# Designing a minibinder for an Mss4-like protein from Microdochium

Target sequence: MASTNQTQEQEAKKSSETYTGGCHCGYIKYSVVLSPPLYEREVNNCNCSVCVRLGYLLLYPEDKDLTWLNGSFERMSRYRFNTKNKDQLFCPKCGTSLAIDFRDCLRERLGKRFYGLSARTIDNVQIGKLNIRDSDGLTEEKPAVDTGGTWWDEEKQEMR

Starting binder sequence: MRRRRRSAAQQAQRLLMRLFDAAYHSGDDDELLDKLDRALRRRARSNPEFARALARLLDRRRR

Computed backbone of the complex, before any changes:
């Protein structure tokens, strides 16, 4: 990057940015710090059955950089499937899918707790400006089995 | 075959994104997560630029 006083200072100040977001109805609200800023980073578009159905375009903020406002963390409903050790967080009032809470799943390996935050829920996001990266989680990551449509047991009338 | 090289920062982000994706889909299969974690650590040991990029992605604070 070429160095000028104003350009260097502005780019240093833009090494991170704070964004707000939430569900459509406003019951869930958050603030997130992204470094690098939203449009200067890759956003993950995974082809697995749950991400496709939810329309997830994922960012992976650390827990300390994502703040749930107005008690929003406790307000969200949680969907668990498969290993049930991660939470798919959504608004119970309007249905907006917000994030994956990885809980302790990655804490031992990375030393920190992370979320998979939907970029779609960032206020005023311009989807066309996102640097979207397609991920092939279905075929590259073995031996994971993508079993969309199989977690409700119709005979028992319960989740498996 | 001509192949465009990714920067160390791009490489770190892509490998880390694969780890998150695998973590979301994996059941009790820690072998895949271990494989990806070992790849991250191996690359960081052999490539200082990759190591710095990975550290920035995992820790937003300035260092």

Every structure and every change in binding described here is a model's prediction, not a measurement.

## Around the target's Arg109 and Phe102

Q: What does D34A, in the binder's second helix, do to predicted binding?

A: The variant ranks about level with the starting design, which remains the running best. Asp34 forms a salt bridge with the target's Arg109, whereas alanine only grazes that residue. This charge pair appears dispensable.

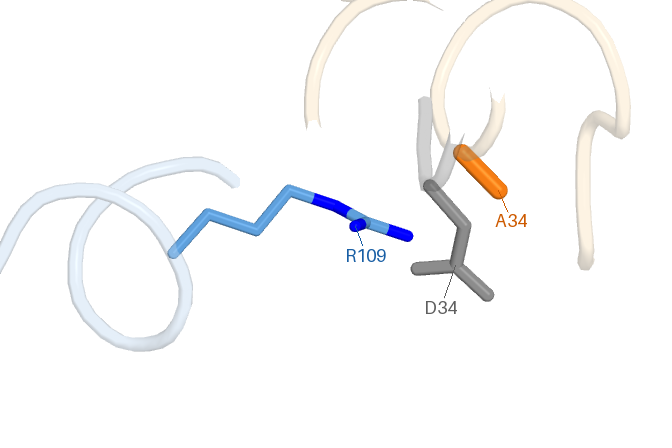
D34A beside the target's Arg109, with the old side chain in gray, the new one in orange and target residues in blue. In every panel, a dashed line is a polar contact in that particular model; some don't hold up in repeat predictions, and the text doesn't count them.

Q: How does a variant combining F20V, D29Y and R60N fare?

A: It scores below the starting design and is set aside. Phe20, in the first helix, rests against the target's Tyr60, Phe102, Leu106, Leu110 and Phe114. Of the two loop residues, Asp29 has no consistent contact and Arg60 touches the target's Ser35. Valine may be too small for that hydrophobic patch, but the model cannot place this variant reliably, and the three effects cannot be separated.

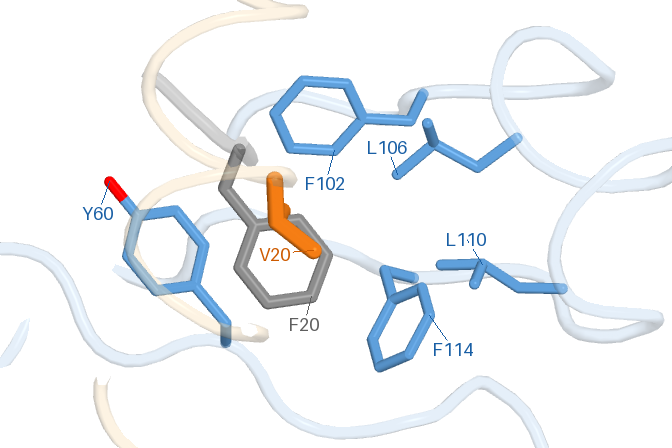
F20V among the target's Tyr60, Phe102, Leu106, Leu110 and Phe114.

Q: What follows from A23K, L58Q and R60Q together?

A: Computed binding goes down, so the starting design stays. Ala23, in the first helix, fits against the target's Phe102 and Leu106 and makes a backbone hydrogen bond to Lys86. Leu58, in the third helix, lies on the target's Leu110 and makes a backbone hydrogen bond to Lys112, while Arg60 touches Ser35. Charged or polar groups plausibly suit the two hydrophobic sites poorly, though the variant's placement is too uncertain to show this.

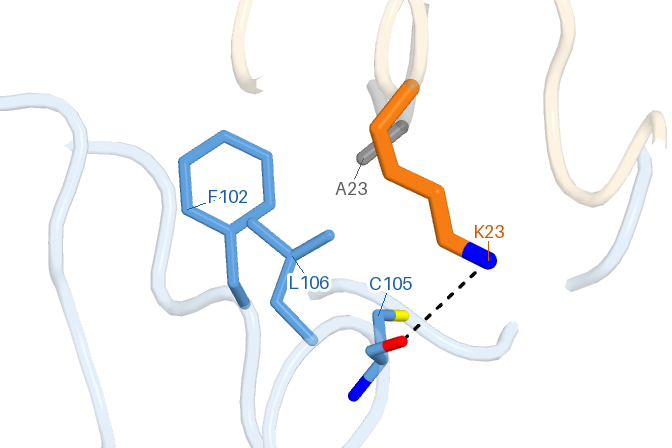
A23K near the target's Phe102, Cys105 and Leu106.

## The binder's position 21 and C-terminal loop

Q: How does D21N, in the first helix, compare with the starting design?

A: Predicted affinity rises, and this variant becomes the running best. Asn21 keeps the aspartate's contact with the target's Cys46 and adds a hydrogen bond to Glu141, although the binder's Leu58 loses touch with Leu110. An amide can donate hydrogen bonds and carries no charge, which probably helps beside an acidic target loop.

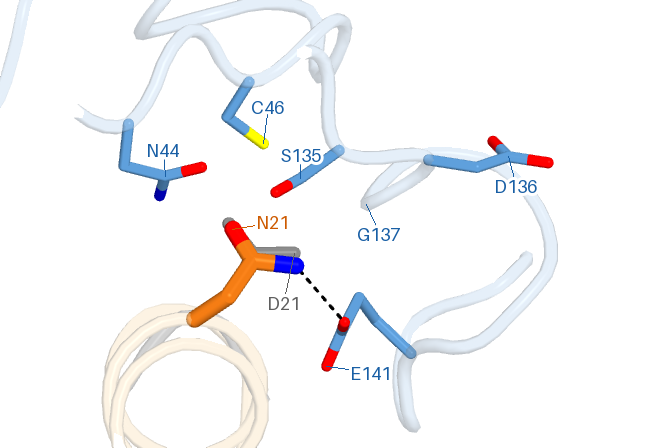
D21N with the target's Asn44, Cys46, Ser135, Asp136, Gly137 and Glu141.

Q: What happens when D37Q and D59G are added?

A: The variant ranks higher, and both substitutions carry forward. In the second helix, Gln37 replaces a salt bridge to the target's Arg109 with hydrogen bonds to that residue's side chain and backbone. In the C-terminal loop, Asp59 pairs with the target's Lys64 but also lies near the like-charged Glu62. Gly59 gives up both and makes a backbone hydrogen bond to Lys112.

Elsewhere, the binder's Asn21 gains a hydrogen bond to the target's Asn44, and the binder's Arg41 loses one to the Arg109 backbone. Either substitution could account for the improvement.

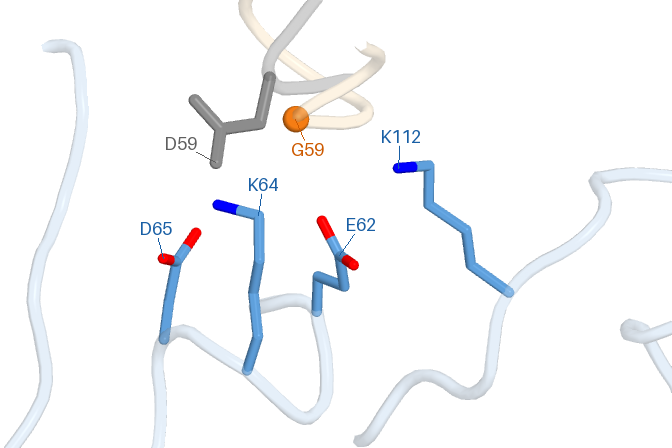
D59G near the target's Glu62, Lys64, Asp65 and Lys112.

Q: What is the effect of R61D, further along that loop?

A: By the model, the variant is more likely to bind, and it becomes the running best. Arg61 only brushes the target's Lys112, and Asp61 has no lasting contact. The binder's Arg56 gains a hydrogen bond to the backbone of the target's Ser15. Removing a positive charge near a lysine might help, but the contacts offer no clear explanation.

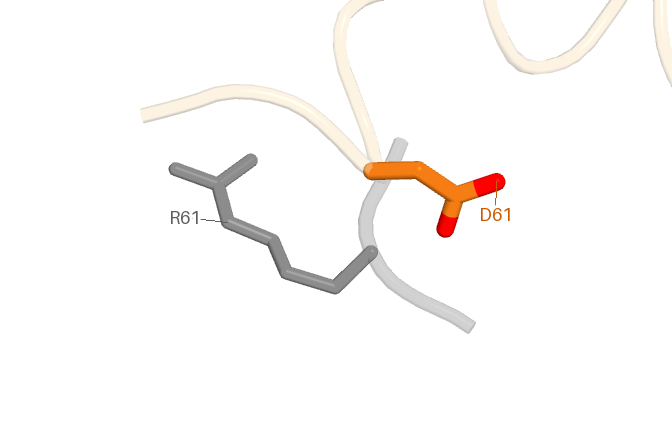
R61D, with the old binder laid onto the new pose and no target residue close enough to be drawn.

Q: What does N21D do in this background?

A: Predicted affinity falls sharply, so Asn21 stays. The asparagine now hydrogen-bonds to the target's Asn44 and Ser135. Aspartate loses both bonds and sits close to the negative Glu140. The binder's Tyr24 and Ser26 also lose backbone hydrogen bonds to Lys86, as does Asp28 to Arg109. New contacts from His25 to the target's Cys46 and from Asp30 to Arg109 do not compensate. In this setting, charge repulsion may unsettle the surrounding interface.

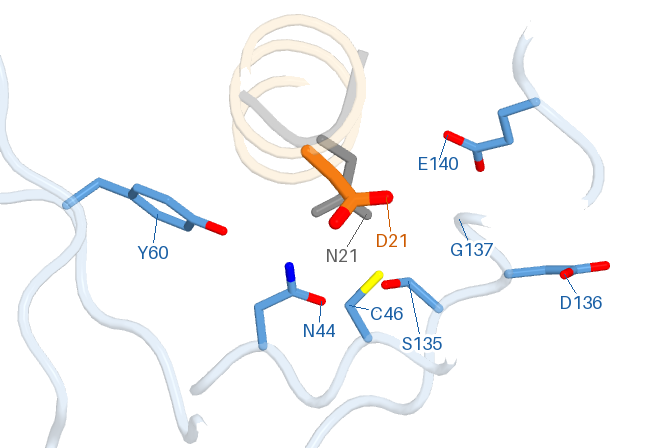
N21D with the target's Asn44, Cys46, Tyr60, Ser135, Asp136, Gly137 and Glu140.

## Along the binder's first helix and the loop after it

Q: How does the pair M17F and L32R perform?

A: It scores above the running best and takes its place. Met17 touches the target's Glu42 and Asn44, and the broader ring of Phe17 also covers Val43, Tyr60 and Arg133. In the second helix, Leu32 scarcely reaches the target's Glu140, while Arg32 lies along Glu141, Lys142, Pro143 and Val145. The binder's Arg18, Asn21 and Ser26 gain contacts, and Gln13 and Arg14 lose some with Glu42. Both new side chains cover more of the target, so either may contribute.

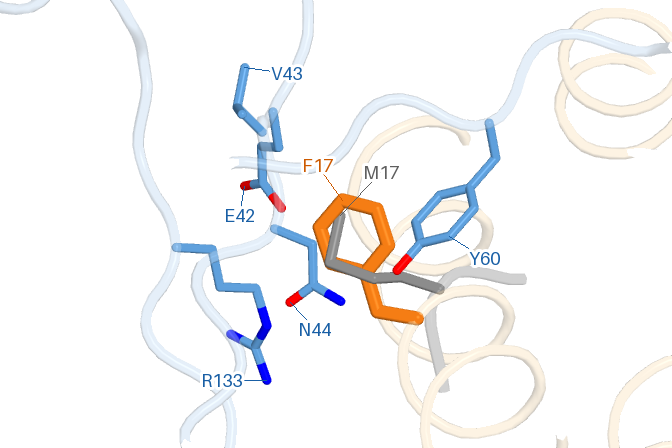
M17F against the target's Glu42, Val43, Asn44, Tyr60 and Arg133.

Q: What comes of Y24H, G27K and R56E in one variant?

A: Computed binding goes up, and all three are kept. Tyr24 contacts the target's Val50, Cys51, Phe81 and Ile100. The smaller His24 retains Ile100 and the backbone hydrogen bond to Lys86, meets Tyr56 and hydrogen-bonds to Gln88. In the following loop, Lys27 rests on the target's Thr83, which glycine hardly reaches. In the third helix, Glu56 keeps the arginine's contact with Pro36 and adds a hydrogen bond to Ser35.

The binder's Gln13 and Asp30 also gain hydrogen bonds, and an unfavorable approach between like charges disappears at Arg62 while another appears at Arg6. Better polar pairing could explain the gain, but no substitution is tested alone.

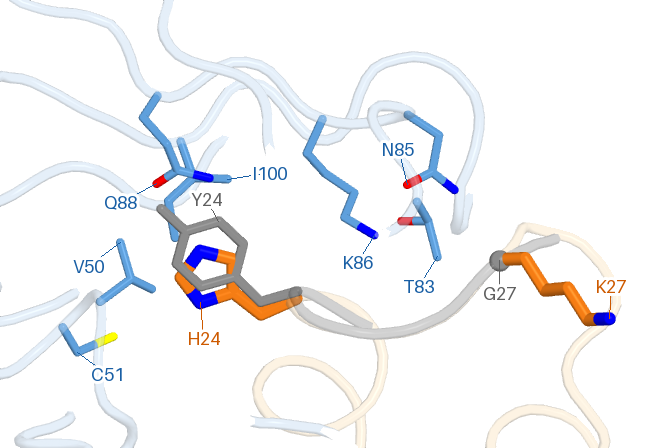
Y24H and G27K with the target's Val50, Cys51, Thr83, Asn85, Lys86, Gln88 and Ile100.

Q: Where does A9L, early in the first helix, leave the design?

A: The variant ranks higher and is the new running best. Ala9 has no regular partner, but leucine reaches the target's Pro36, and the binder's Gln13 now touches the target's Arg41. A longer nonpolar side chain against the proline ring probably extends the buried surface.

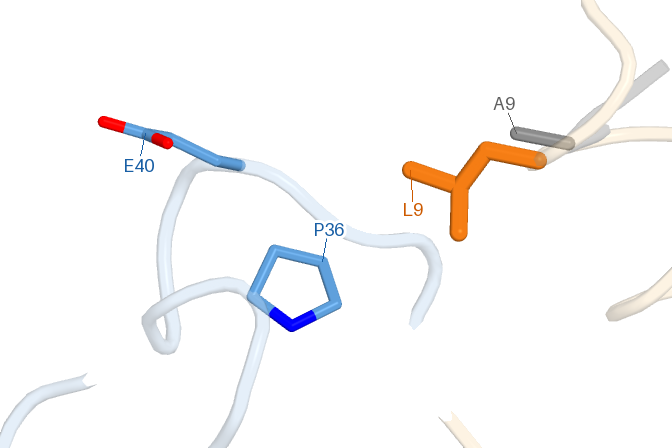
A9L near the target's Pro36 and Glu40.

Q: What does D29Y do on its own?

A: The model finds this variant less likely to bind, and Asp29 is retained. The aspartate lightly touches the target's Arg109, whereas tyrosine hydrogen-bonds to Asn85. The binder's His24, His25 and Lys27 pick up contacts, but His24 loses its backbone hydrogen bond to Lys86, His25 leaves Phe81 and Leu19 leaves Leu110. The bulky ring may shift the loop at the first helix's expense. It could also have contributed to the earlier decline alongside F20V and R60N.

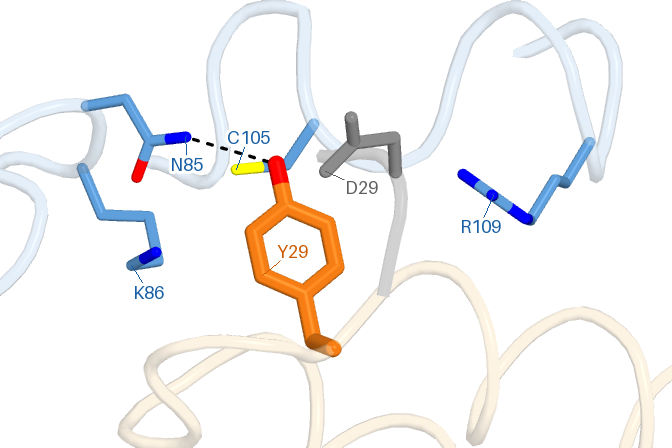
D29Y, with the old binder laid onto the new pose, near the target's Asn85, Lys86, Cys105 and Arg109.

## Polar contacts with the target's Glu42, Arg109 and Glu141

Q: How do R14K and Q37E affect the ranking?

A: Predicted affinity hardly changes, and the running best stands. Lys14, in the first helix, still touches the target's Arg133 but loses both the salt bridge to Glu42 and the close approach of like charges at Arg133. Glu37 trades a hydrogen bond to the Arg109 backbone for a salt bridge with its side chain. These gains and losses may cancel, or each may be small.

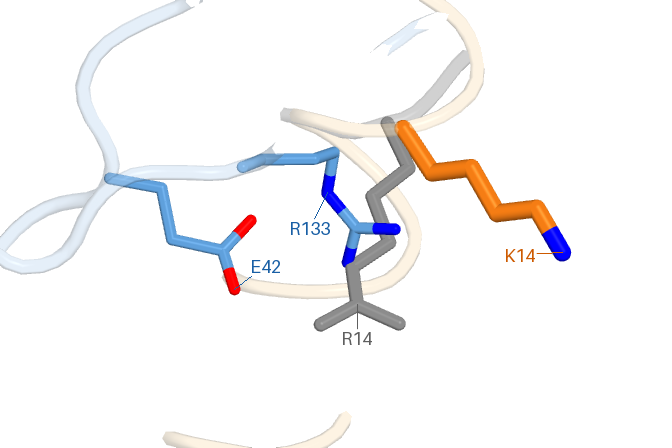
R14K with the target's Glu42 and Arg133.

Q: What is the result of L36H, in the second helix?

A: The variant scores about the same and is not adopted. Leu36 leans on the target's Glu141, and histidine hydrogen-bonds to it instead, while the binder's Arg14 loses its salt bridge with Glu42. The site seems to accept either kind of contact.

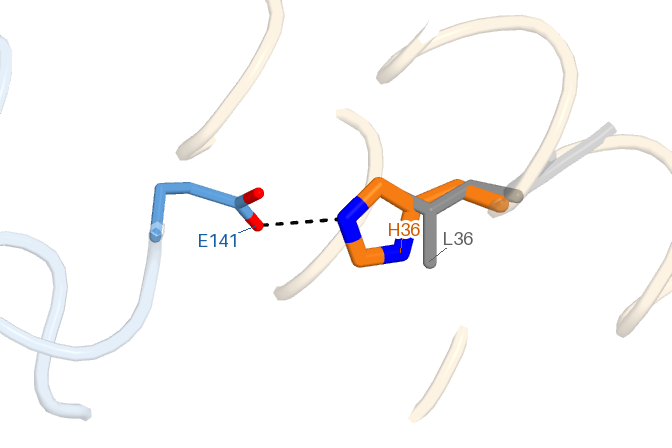
L36H beside the target's Glu141.

Q: How does Q37D compare with the running best?

A: The two rank about equally, so Gln37 stays. Aspartate still touches the target's Arg109 but loses the hydrogen bond to its backbone, which the binder's Arg41 now supplies. The binder's Gln13, Arg14 and Gly59 each lose a contact. This tolerance suggests that D59G drove the earlier joint gain, although the background has since changed.

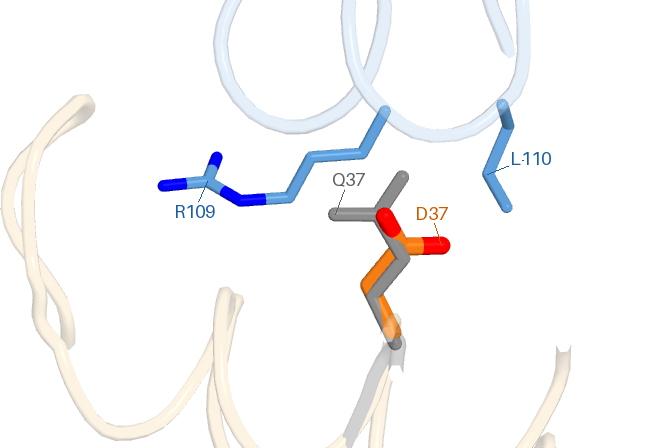
Q37D near the target's Arg109 and Leu110.

Q: What does R18K, in the first helix, change?

A: Computed binding holds roughly steady, and the running best is unchanged. Arg18 forms salt bridges with the target's Glu140 and Glu141, while Lys18 has no persistent contact. Such pairs may add little because water competes for the charged groups.

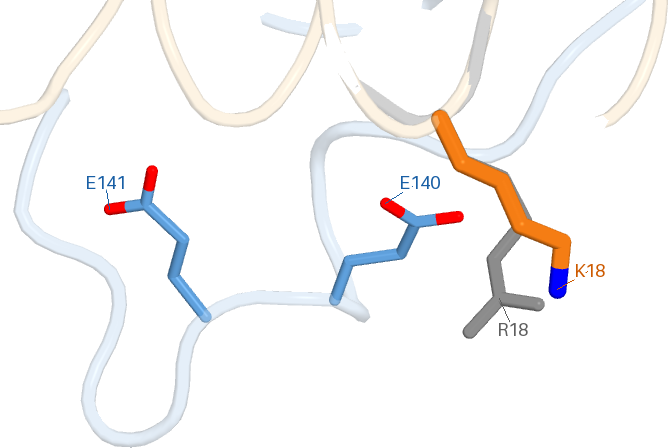
R18K near the target's Glu140 and Glu141.

## The target's Asn44 and the hydrophobic patch

Q: What happens when N21D is paired with R62Y?

A: The variant ranks alongside the running best without replacing it. Here Asp21 keeps the hydrogen bonds to the target's Asn44 and Ser135 and the contact with Gly137, losing only Cys46. In the C-terminal loop, Arg62 has no steady partner, whereas Tyr62 lies on the target's Leu110 and hydrogen-bonds to the Arg109 backbone. The binder's Asp30 and Arg32 gain salt bridges with Lys142 and Glu140, respectively, and Gln37 gains a hydrogen bond to Arg109.

The cost of Asp21 therefore seems to depend on context. Tyr62 may offset it, or Arg32, absent when N21D was tried alone, may neutralize Glu140.

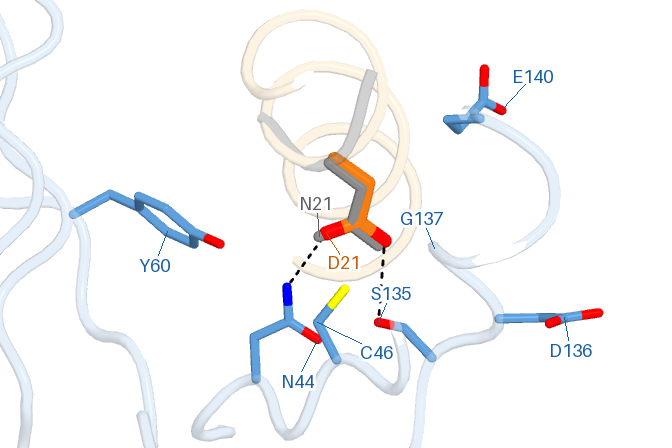
N21D amid the target's Asn44, Cys46, Tyr60, Ser135, Asp136, Gly137 and Glu140.

Q: How does a variant with F17K and F20L fare?

A: It scores far below the running best and is dropped. Lys17 makes a salt bridge with the target's Glu42 but gives up the ring's packing across Glu42, Val43, Asn44, Tyr60 and Arg133. Leu20 keeps Tyr60, Leu106 and Phe114 but loses Phe102, which the binder's His24 now touches. The binder's Leu9 and Gln13 lose contacts too. Removing both rings probably loosens the first helix, though neither substitution can be blamed individually.

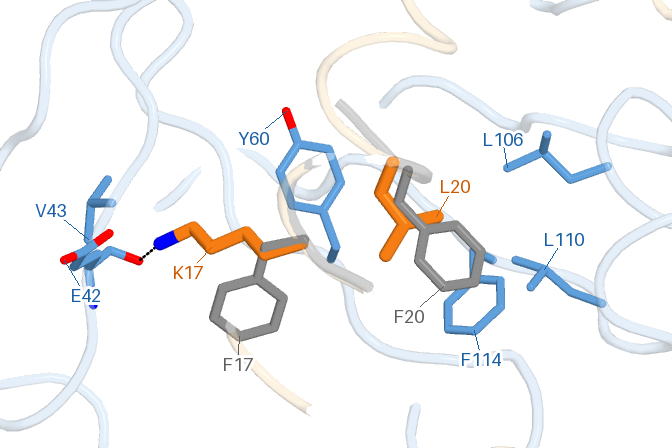
F17K and F20L, with the old binder laid onto the new pose, near the target's Glu42, Val43, Tyr60, Leu106, Leu110 and Phe114.

## What this target wants from a binder

The best design overall is the variant that introduced A9L, which also carries M17F, D21N, Y24H, G27K, L32R, D37Q, R56E, D59G and R61D. It ranks far above the starting design, and the model is confident in its interface.

Final binder sequence: MRRRRRSALQQAQRLLFRLFNAAHHSKDDDERLDKLQRALRRRARSNPEFARALAELLGRDRR

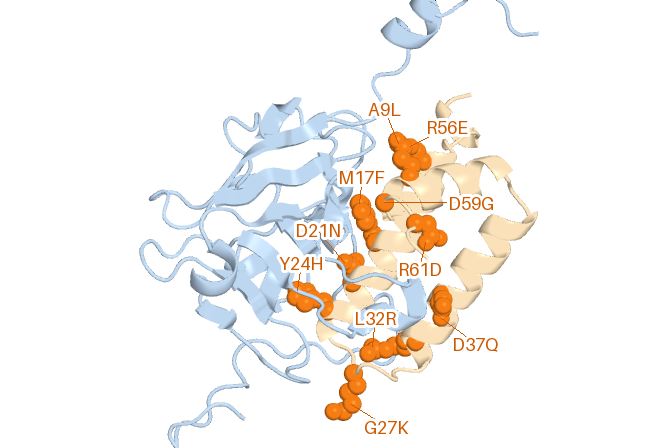
The whole final complex, with the target in pale blue, the binder in pale orange and side chains that differ from the start as orange spheres.

The predictions favor an interface carried mainly by the binder's first helix. They support aromatic rings at positions 17 and 20, spanning the target's Glu42 to Asn44 and the hydrophobic patch of Tyr60, Phe102, Leu106 and Phe114. The binder's Leu19, small Ala23 and Leu58 line that patch, and Leu9 extends the contact to the target's Pro36. At position 21, a neutral amide that bonds to the target's Asn44 and Ser135 is the safer choice. Asp61 is also favored, for reasons that remain unclear.

The binder's Phe17, His24, Lys27, Arg32, Glu56 and Gly59 all arrive in combinations, so their individual worth is less certain. Positions 14, 18, 34, 36 and 37 tolerate the substitutions tried, and single salt bridges there seem to matter little.

The predictions argue against replacing both phenylalanines, placing tyrosine at position 29, or leaving an uncompensated negative charge at position 21. More tentatively, they discourage shrinking position 20 or putting charged or polar side chains at positions 23 and 58.